# Editing a minibinder against a Corynebacterium methyltransferase domain

The target is the DNA binding domain-containing protein of the methylated-DNA-[protein]-cysteine S-methyltransferase family from Corynebacterium: MEGVPPRSEKAKANVERVQALVQSIPPGNVTTYGEIGKATGVGARYVGWVMRVHGADLPWWRVLRADGSPHDPERVWPRWEDEGIGRLASGKADMRAHGLDARDLRALVGRKED

The starting design is a 78-residue minibinder: SITREFERRLDEFEEEGEIDFDNEDDVGNFIHIFEDETEDLVEDMDDEEFLRKAQRLLDIYRRGGKRATVRAFRREFR

Backbone model:
């Protein structure tokens, strides 16, 4: 019998879509859990779960809360500095200059396939 | 109702194979279903509170199965 249950394949597909999208975010850009969710068809908190479990090898410093605040500023801010991501006085990212929305994110993945 | 749809999706989840609550991707899929079916109700909920509720339902599922979980969901989200 084949050893791969259907549920594992569906769950793996969701994880893989989120991972691929996060990997496609260029240096110098950021997005939010919510925008990733919109682009991949899952919820923002599911995206957060994927980042917690599978995010160590992803550009986690480019994935932010809805208001542009980073999860872990001390680890994130040096990475932003390296990539030229502007930080507001509040400590949040300059989302106008650097933010990608769901449409932008889908275009990144679609461009790769074309 | 949202409870009926939540139960239906848990039925589908169990139908596809035995749930492994030590598997992070199976846990993730539960979180996906829970979030998807409670979308409007949890929209403004604090993320820490959301995770506590999700974990509580997962614990109920592990100990008492789907029926107990659906009962707990109905009690909270009606």
């Amino acid at each position: 019998m084949e050893g791969v249950p259907p549920r594992s394949e569906k769950a793996k597909a969701n994880v893989e879509r989120v991972q691929a999208l996060v990997q496609s975010i260029p240096p110098g850009n950021v997005t939010t859990y919510g925008e990733i969710g919109k682009a991949t068809g899952v919820g923002a908190r599911y995206v957060g779960w994927v980042m917690r479990v599978h995010g160590a090898d992803l550009p986690w410093w480019r994935v932010l809360r809805a208001d542009g605040s980073p999860h872990d500023p001390e680890r994130v801010w040096p990475r932003w500095e390296d990539e030229g991501i502007g930080r507001l006085a509040s400590g949040k990212a300059d989302m106008r200059a650097h933010g990608l929305d769901a449409r932008d994110l889908r275009a990144l993945v679609g461009r790769k396939e074309d | 109702s949202i409870t009926r749809e939540f139960e239906r999706r848990l039925d589908e989840f169990e139908e596809e194979g035995e749930i492994d609550f030590d598997n992070e991707d199976d846990v993730g899929n539960f979180i996906h279903i829970f979030e998807d079916e409670t979308e409007d109700l949890v929209e403004d909920m604090d993320d820490e509170e959301f995770l506590r509720k999700a974990q509580r339902l997962l614990d109920i599922y592990r100990r008492g199965g789907k029926r107990a979980t659906v009962r707990a969901f109905r009690r909270e989200f009606r």

The site is mostly helical. On the target, it includes a stretch around Arg7 and Ala11, a loop holding Val42 and Gly43, and a helix carrying Arg45, Tyr46 and Trp49. The binder lays its second helix across this surface, with its third helix beside the target's Arg45.

Every structure and outcome here is a prediction, with no binding measurements behind it. Each variant edits the best design so far and is compared with it.

## Phenylalanine 50 to tyrosine

Changing phenylalanine 50 to tyrosine greatly reduces predicted binding. In the binder's third helix, Phe50 lies against the target's Arg45. Tyrosine adds only a hydroxyl, yet the variant has no reliable placement on the target, so there may be little room for a polar tip here.

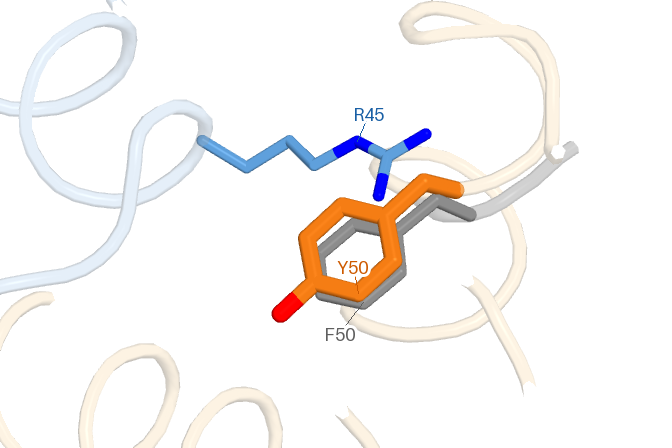
Phenylalanine 50 to tyrosine beside the target's Arg45, with the old side chain gray, the new one orange and target residues blue. Here and below, any dashes link polar atoms that lie close in one sampled model; only those that persist from model to model count as bonds in the text.

## Asparagine 29 to leucine, histidine 32 to phenylalanine, glutamate 35 to aspartate

With asparagine 29 to leucine, histidine 32 to phenylalanine and glutamate 35 to aspartate, predicted binding is sharply reduced. All lie in the second helix. Asn29 touches the target's Ala11, His32 meets its Val42 and Tyr46, and Glu35 hydrogen bonds to the backbone of its Arg45 and Tyr46. The variant's complex is too uncertain to show which edit matters.

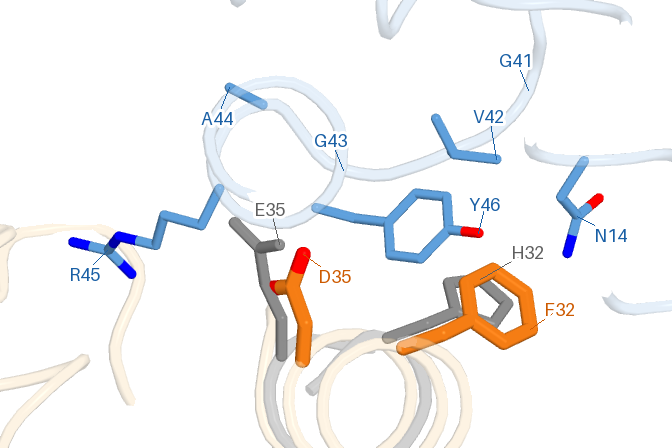
Glutamate 35 to aspartate and histidine 32 to phenylalanine, near the target's Val42, Arg45 and Tyr46.

## Glycine 28 to serine, asparagine 29 to aspartate, methionine 45 to glutamate

Combining glycine 28 to serine, asparagine 29 to aspartate and methionine 45 to glutamate leaves predicted binding much reduced, with no dependable docking. The binder's Gly28 grazes the target's Tyr46 and Trp49, while its loop residue Met45 makes a backbone hydrogen bond to the target's Arg45. Crowding at 28 or a charge facing the target's Ala11 could contribute. The starting design stays.

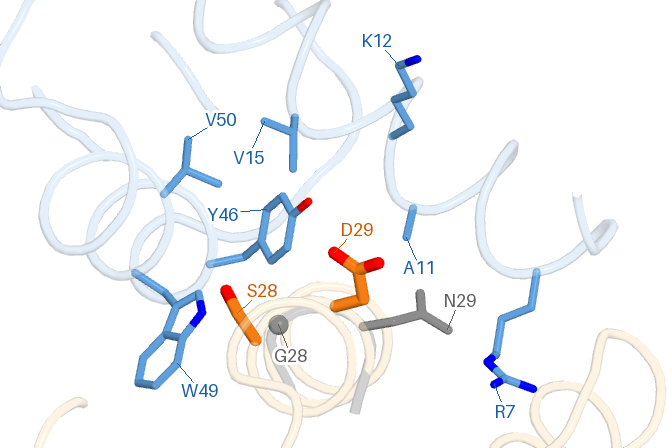
Asparagine 29 to aspartate and glycine 28 to serine, overlaid on the earlier pose near the target's Ala11, Tyr46 and Trp49.

## Glutamate 24 to isoleucine, asparagine 29 to leucine, aspartate 47 to leucine

Together, glutamate 24 to isoleucine, asparagine 29 to leucine and aspartate 47 to leucine improve predicted binding. Ile24 rests on the target's Trp49, where Glu24 made a backbone hydrogen bond. Leu29 meets the target's Arg7, where Asn29 met its Ala11. In the third helix, Leu47 trades a salt bridge with the target's Arg45 for packing against that residue and Gly48.

Arginine has a hydrocarbon stem and tryptophan a broad ring, so covering them with nonpolar side chains plausibly helps, though no single edit can take the credit. All three are carried forward.

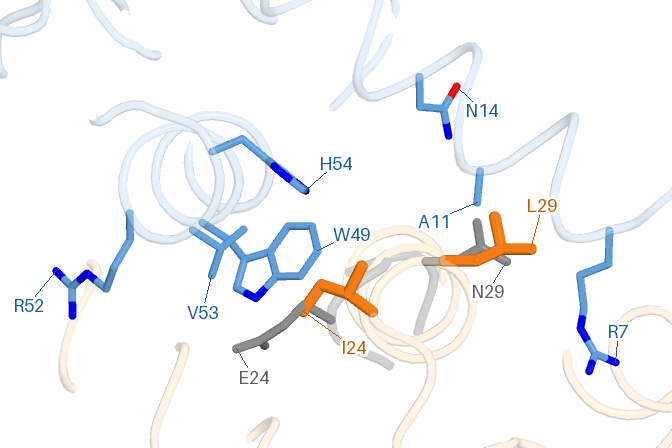
Glutamate 24 to isoleucine and asparagine 29 to leucine, with the target's Arg7, Ala11, Trp49 and Val53.

## Isoleucine 19 to valine, arginine 78 to glutamine

Pairing isoleucine 19 to valine with arginine 78 to glutamine gives improved predicted binding. Loop position 19 only brushes the target's Arg7 either way, and the binder's terminal residue makes no lasting contact. Elsewhere, the binder's Asp26 gains packing on the target's Arg7, and its Glu35 loses a salt bridge with the target's Arg45. The contacts offer no clear explanation, but both edits are kept.

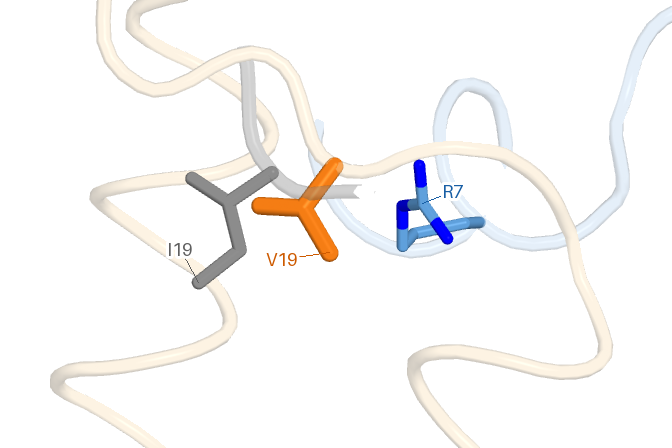
Isoleucine 19 to valine near the target's Arg7.

## Glutamate 35 to leucine, glutamate 43 to proline, leucine 51 to methionine

Predicted binding is greatly reduced by glutamate 35 to leucine, glutamate 43 to proline and leucine 51 to methionine, and no trustworthy complex emerges. Leucine cannot make Glu35's hydrogen bonds to the target's backbone at Ala44, Arg45 and Tyr46. Proline may distort a loop whose backbone bonds to the target's Arg45, and methionine alters a contact with the target's Trp49 and Arg52. Any of these could be responsible.

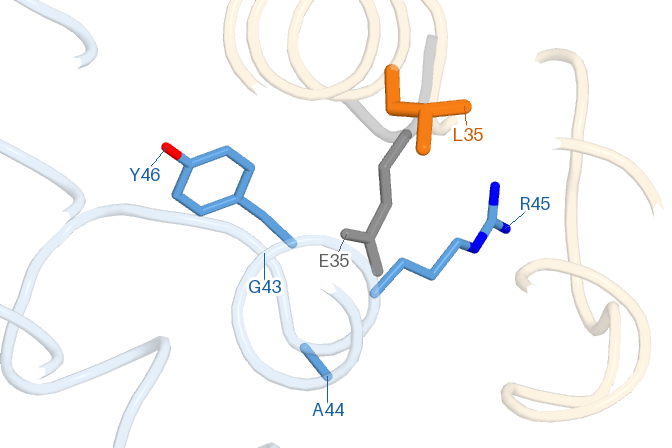
Glutamate 35 to leucine beside the target's Gly43, Ala44, Arg45 and Tyr46.

## Phenylalanine 13 to glycine, isoleucine 31 to lysine, glutamate 35 to lysine

A variant with phenylalanine 13 to glycine, isoleucine 31 to lysine and glutamate 35 to lysine shows heavily reduced predicted binding. The binder gives up a first-helix ring that covers the target's Arg7 and a nonpolar contact with its Trp49. The lysines also bring positive charge toward an arginine-rich site. These are only suspects, since the variant finds no convincing position.

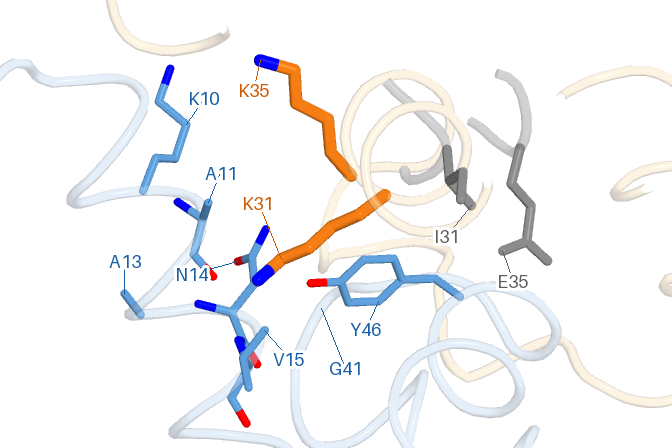
Glutamate 35 to lysine and isoleucine 31 to lysine, overlaid on the earlier pose near the target's Asn14, Gly41 and Tyr46.

## Glutamate 35 to aspartate

On its own, glutamate 35 to aspartate improves predicted binding. The shorter acid keeps a hydrogen bond to the backbone of the target's Tyr46, packs against that residue and forms a salt bridge with the target's Arg45. The binder's Ile31 now reaches the target's Tyr46 too, and its Thr38 bonds to the target's Arg45, replacing backbone bonds from binder residues 42, 43 and 45.

Backbone NH groups at the start of a helix welcome a negative charge, and aspartate may let the binder sit closer to this one. The edit is carried forward.

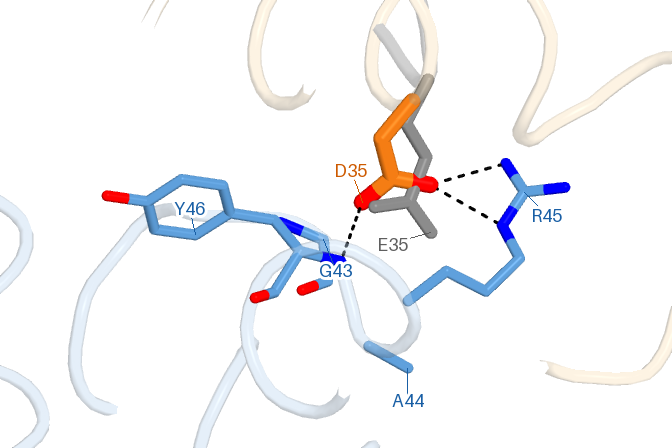
Glutamate 35 to aspartate against the target's Gly43, Ala44, Arg45 and Tyr46.

## Histidine 32 to phenylalanine

Swapping histidine 32 to phenylalanine reduces predicted binding by a wide margin. His32 nestles against the target's Val42 and Tyr46, but the binder now docks differently, with Phe32 on the target's Arg7 and Ser8. The smaller, polar ring may help specify one orientation.

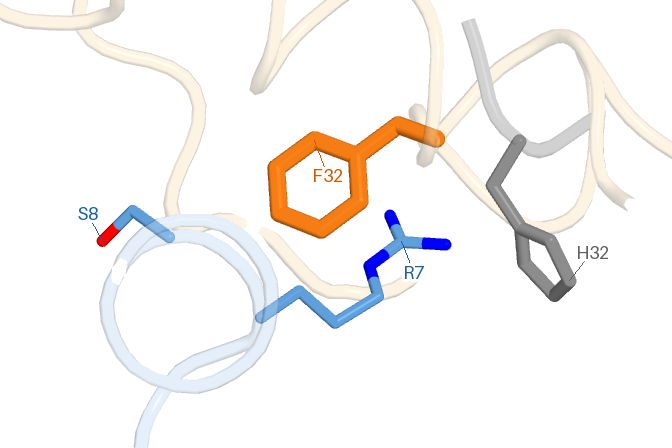
Histidine 32 to phenylalanine near the target's Arg7 and Ser8, with the old binder overlaid on the new pose.

## Leucine 58 to isoleucine

After leucine 58 to isoleucine, predicted binding is essentially unchanged. Neither side chain reaches the target from this third-helix position, although the binder's Glu16 loses a hydrogen bond to the backbone of the target's Arg7. The edit is not kept.

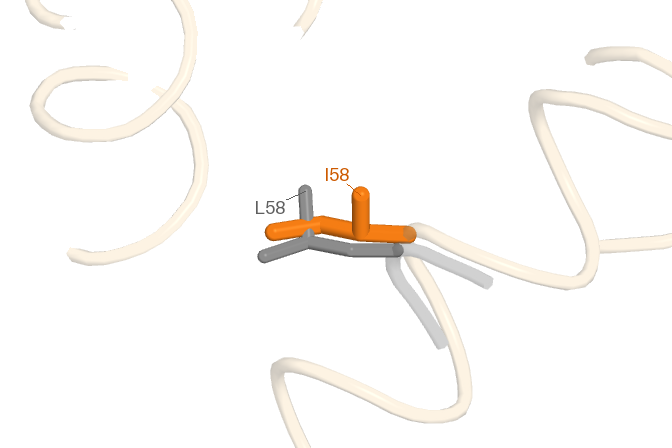
Leucine 58 to isoleucine, with no target residue close enough to draw.

## Histidine 32 to phenylalanine, valine 42 to isoleucine, lysine 53 to isoleucine

Taken together, histidine 32 to phenylalanine, valine 42 to isoleucine and lysine 53 to isoleucine leave predicted binding far reduced and the docking unresolved. The binder's Val42 only skims the target's Arg45, and its Lys53 makes no consistent contact. Losing His32 is the likeliest cause, given its effect alone.

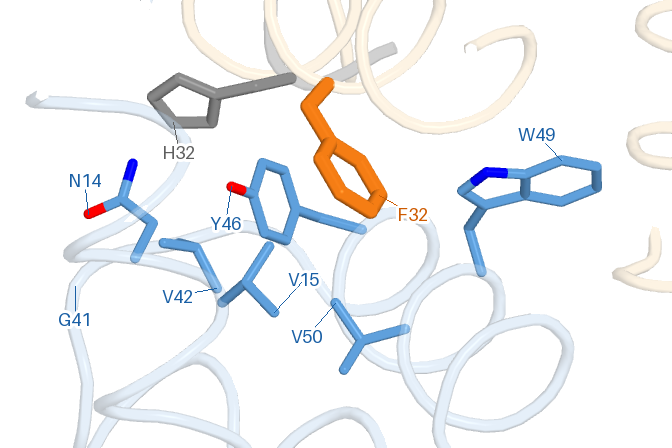
Histidine 32 to phenylalanine near the target's Asn14, Val42 and Tyr46.

## Threonine 38 to valine

The edit threonine 38 to valine greatly reduces predicted binding. Valine has nearly the same shape but no hydroxyl, so the second helix loses this hydrogen bond to the target's Arg45. Farther away, the binder's Asp25 lets go of the target's Ser8 and Lys12. The hydroxyl may help hold the whole helix in register.

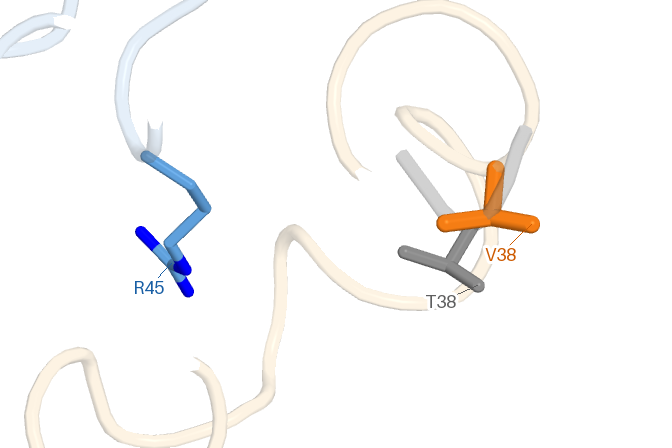
Threonine 38 to valine beside the target's Arg45.

## Histidine 32 to phenylalanine, lysine 53 to isoleucine, leucine 58 to isoleucine

With histidine 32 to phenylalanine, lysine 53 to isoleucine and leucine 58 to isoleucine, predicted binding is about unchanged. Phe32 takes over histidine's contacts with the target's Val42 and Tyr46, while both isoleucines stay clear of the target. Phenylalanine can therefore fit, though the contacts do not say why it does so here. None of the edits is kept.

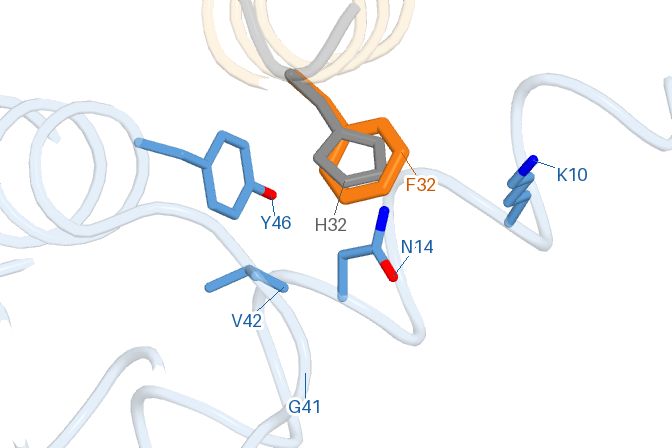
Histidine 32 to phenylalanine among the target's Asn14, Gly41, Val42 and Tyr46.

## Isoleucine 31 to glycine, valine 42 to threonine, phenylalanine 50 to histidine

Making isoleucine 31 to glycine, valine 42 to threonine and phenylalanine 50 to histidine at once sharply reduces predicted binding. Glycine loses Ile31's contacts with the target's Tyr46 and Trp49, and the binder shifts. His50 still meets the target's Arg45, while Thr42 drifts toward its Arg65 and Ala66. Uncovering the two aromatic rings is a plausible cost, though it is not tested separately.

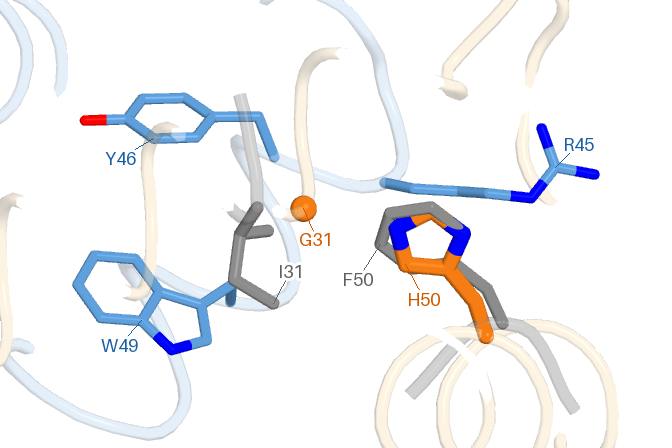
Phenylalanine 50 to histidine and isoleucine 31 to glycine, with the target's Arg45, Tyr46 and Trp49.

## Glutamate 18 to arginine

Predicted binding is strongly reduced by glutamate 18 to arginine. This loop position keeps its backbone hydrogen bond to the target's Arg7, but the binder's Asp25 and Thr38 lose polar contacts. Repulsion between the two arginines may unsettle the interface.

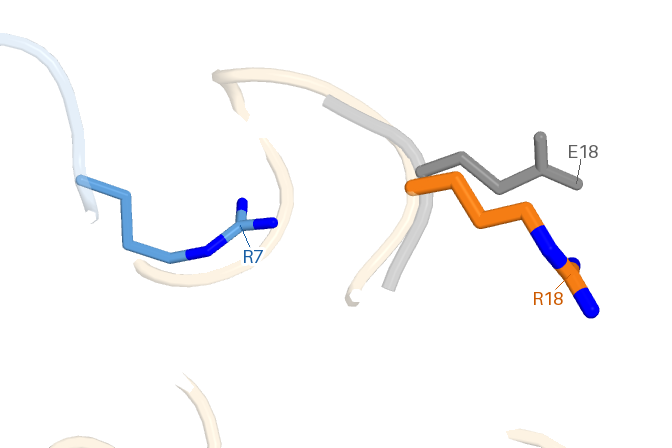
Glutamate 18 to arginine beside the target's Arg7.

## Histidine 32 to phenylalanine, valine 42 to isoleucine

The pair histidine 32 to phenylalanine and valine 42 to isoleucine brings a large reduction in predicted binding. Phe32 leaves the target's Val42 and Tyr46 for its Arg7, and the binder's Asp35 loses its bond to the backbone of the target's Tyr46. Ile42, like valine, scarcely meets the target. The result resembles that of Phe32 alone.

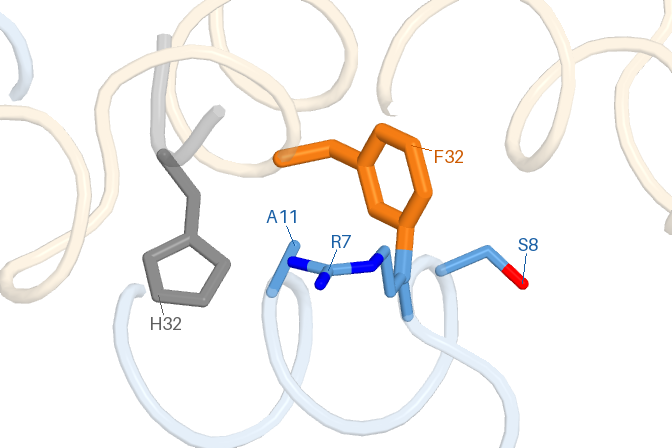
Histidine 32 to phenylalanine near the target's Arg7, Ser8 and Ala11, with the old binder overlaid on the new pose.

## Aspartate 26 to proline, valine 27 to aspartate, phenylalanine 50 to asparagine

Under aspartate 26 to proline, valine 27 to aspartate and phenylalanine 50 to asparagine, predicted binding is much reduced and no credible complex appears. Proline removes a salt bridge with the target's Arg7 and may strain the second helix. Asp27 puts a charge near the target's Trp49, and Asn50 removes the ring against its Arg45. Their effects cannot be separated.

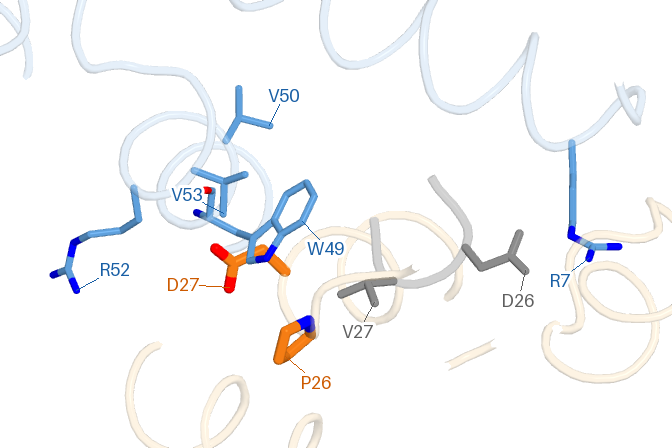
Valine 27 to aspartate and aspartate 26 to proline, overlaid on the earlier pose near the target's Arg7, Trp49 and Val53.

## Histidine 32 to phenylalanine, threonine 69 to valine

Joining histidine 32 to phenylalanine with threonine 69 to valine greatly reduces predicted binding, leaving the binder's position uncertain. Thr69, in the fourth helix, has no persistent target contact. Suspicion again falls on replacing His32 against the target's Val42 and Tyr46.

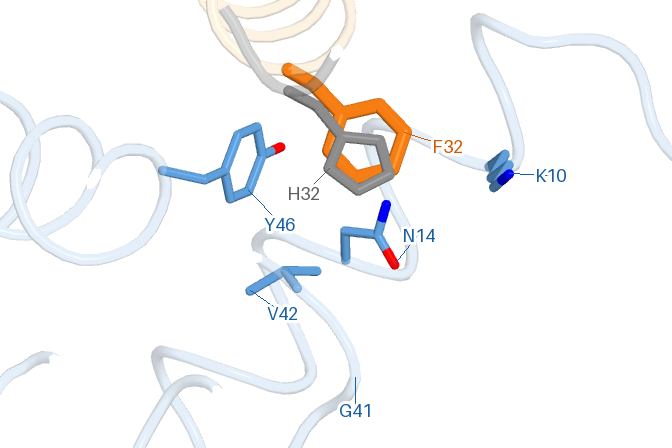
Histidine 32 to phenylalanine near the target's Gly41, Val42 and Tyr46.

## Valine 19 to isoleucine, histidine 32 to glutamate, aspartate 35 to alanine

For valine 19 to isoleucine, histidine 32 to glutamate and aspartate 35 to alanine, predicted binding is steeply reduced. Ile19 still only brushes the target's Arg7. Glu32 stays on the target's Tyr46 and bonds to its Asn14, but leaves its Val42. Ala35 gives up aspartate's salt bridge and hydrogen bonds, which may be the main loss.

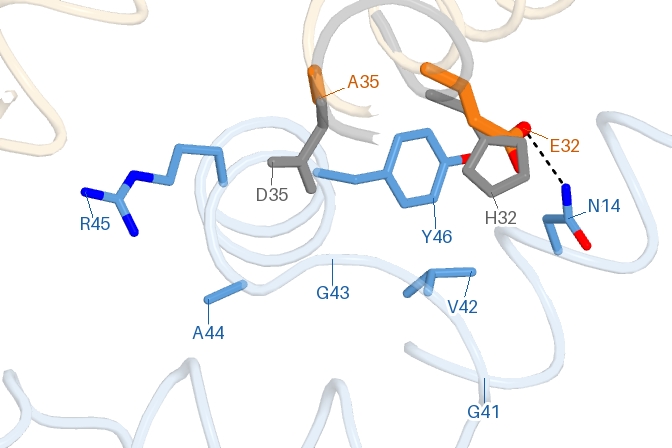
Aspartate 35 to alanine and histidine 32 to glutamate, with the target's Asn14, Val42, Arg45 and Tyr46.

## The best design and what the target favors

The best design overall is the one reached with glutamate 35 to aspartate alone, which also carries Val19, Ile24, Leu29, Leu47 and Gln78. Its interface is modelled with confidence, and predicted binding is greatly improved over the start.

Its sequence is: SITREFERRLDEFEEEGEVDFDNIDDVGLFIHIFDDETEDLVEDMDLEEFLRKAQRLLDIYRRGGKRATVRAFRREFQ

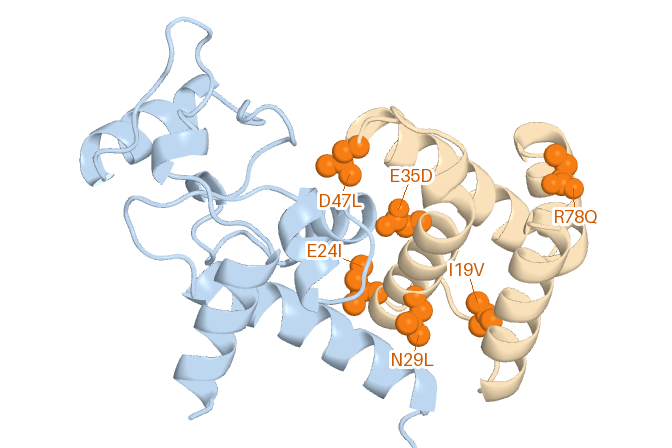
The final complex, with the target pale blue, the binder pale orange and side chains that differ from the start as orange spheres.

Around the target's Arg45 and Tyr46, the predictions favor a short acid at binder position 35, a hydroxyl at 38 and phenylalanine at 50, each supported by a single edit. Histidine is the safer choice at 32, where phenylalanine holds up in only one combination.

They also favor nonpolar cover: the binder's Ile24, Ile31 and Leu51 on the target's Trp49, Leu47 on its Arg45, and Phe13 and Leu29 on its Arg7. That evidence comes from grouped edits, so it is less certain for any one position. Acids complete the interface, with the binder's Glu16, Asp25, Asp26 and Glu48 pairing with the target's Lys10, Lys12, Arg7 and Arg52 respectively.

The predictions argue against positive charge near the target's arginines, as at binder position 18, against tyrosine at 50, and against stripping the polar groups from 35 or 38. Variants that put glycine or proline at contact positions also fare poorly, though always alongside other edits.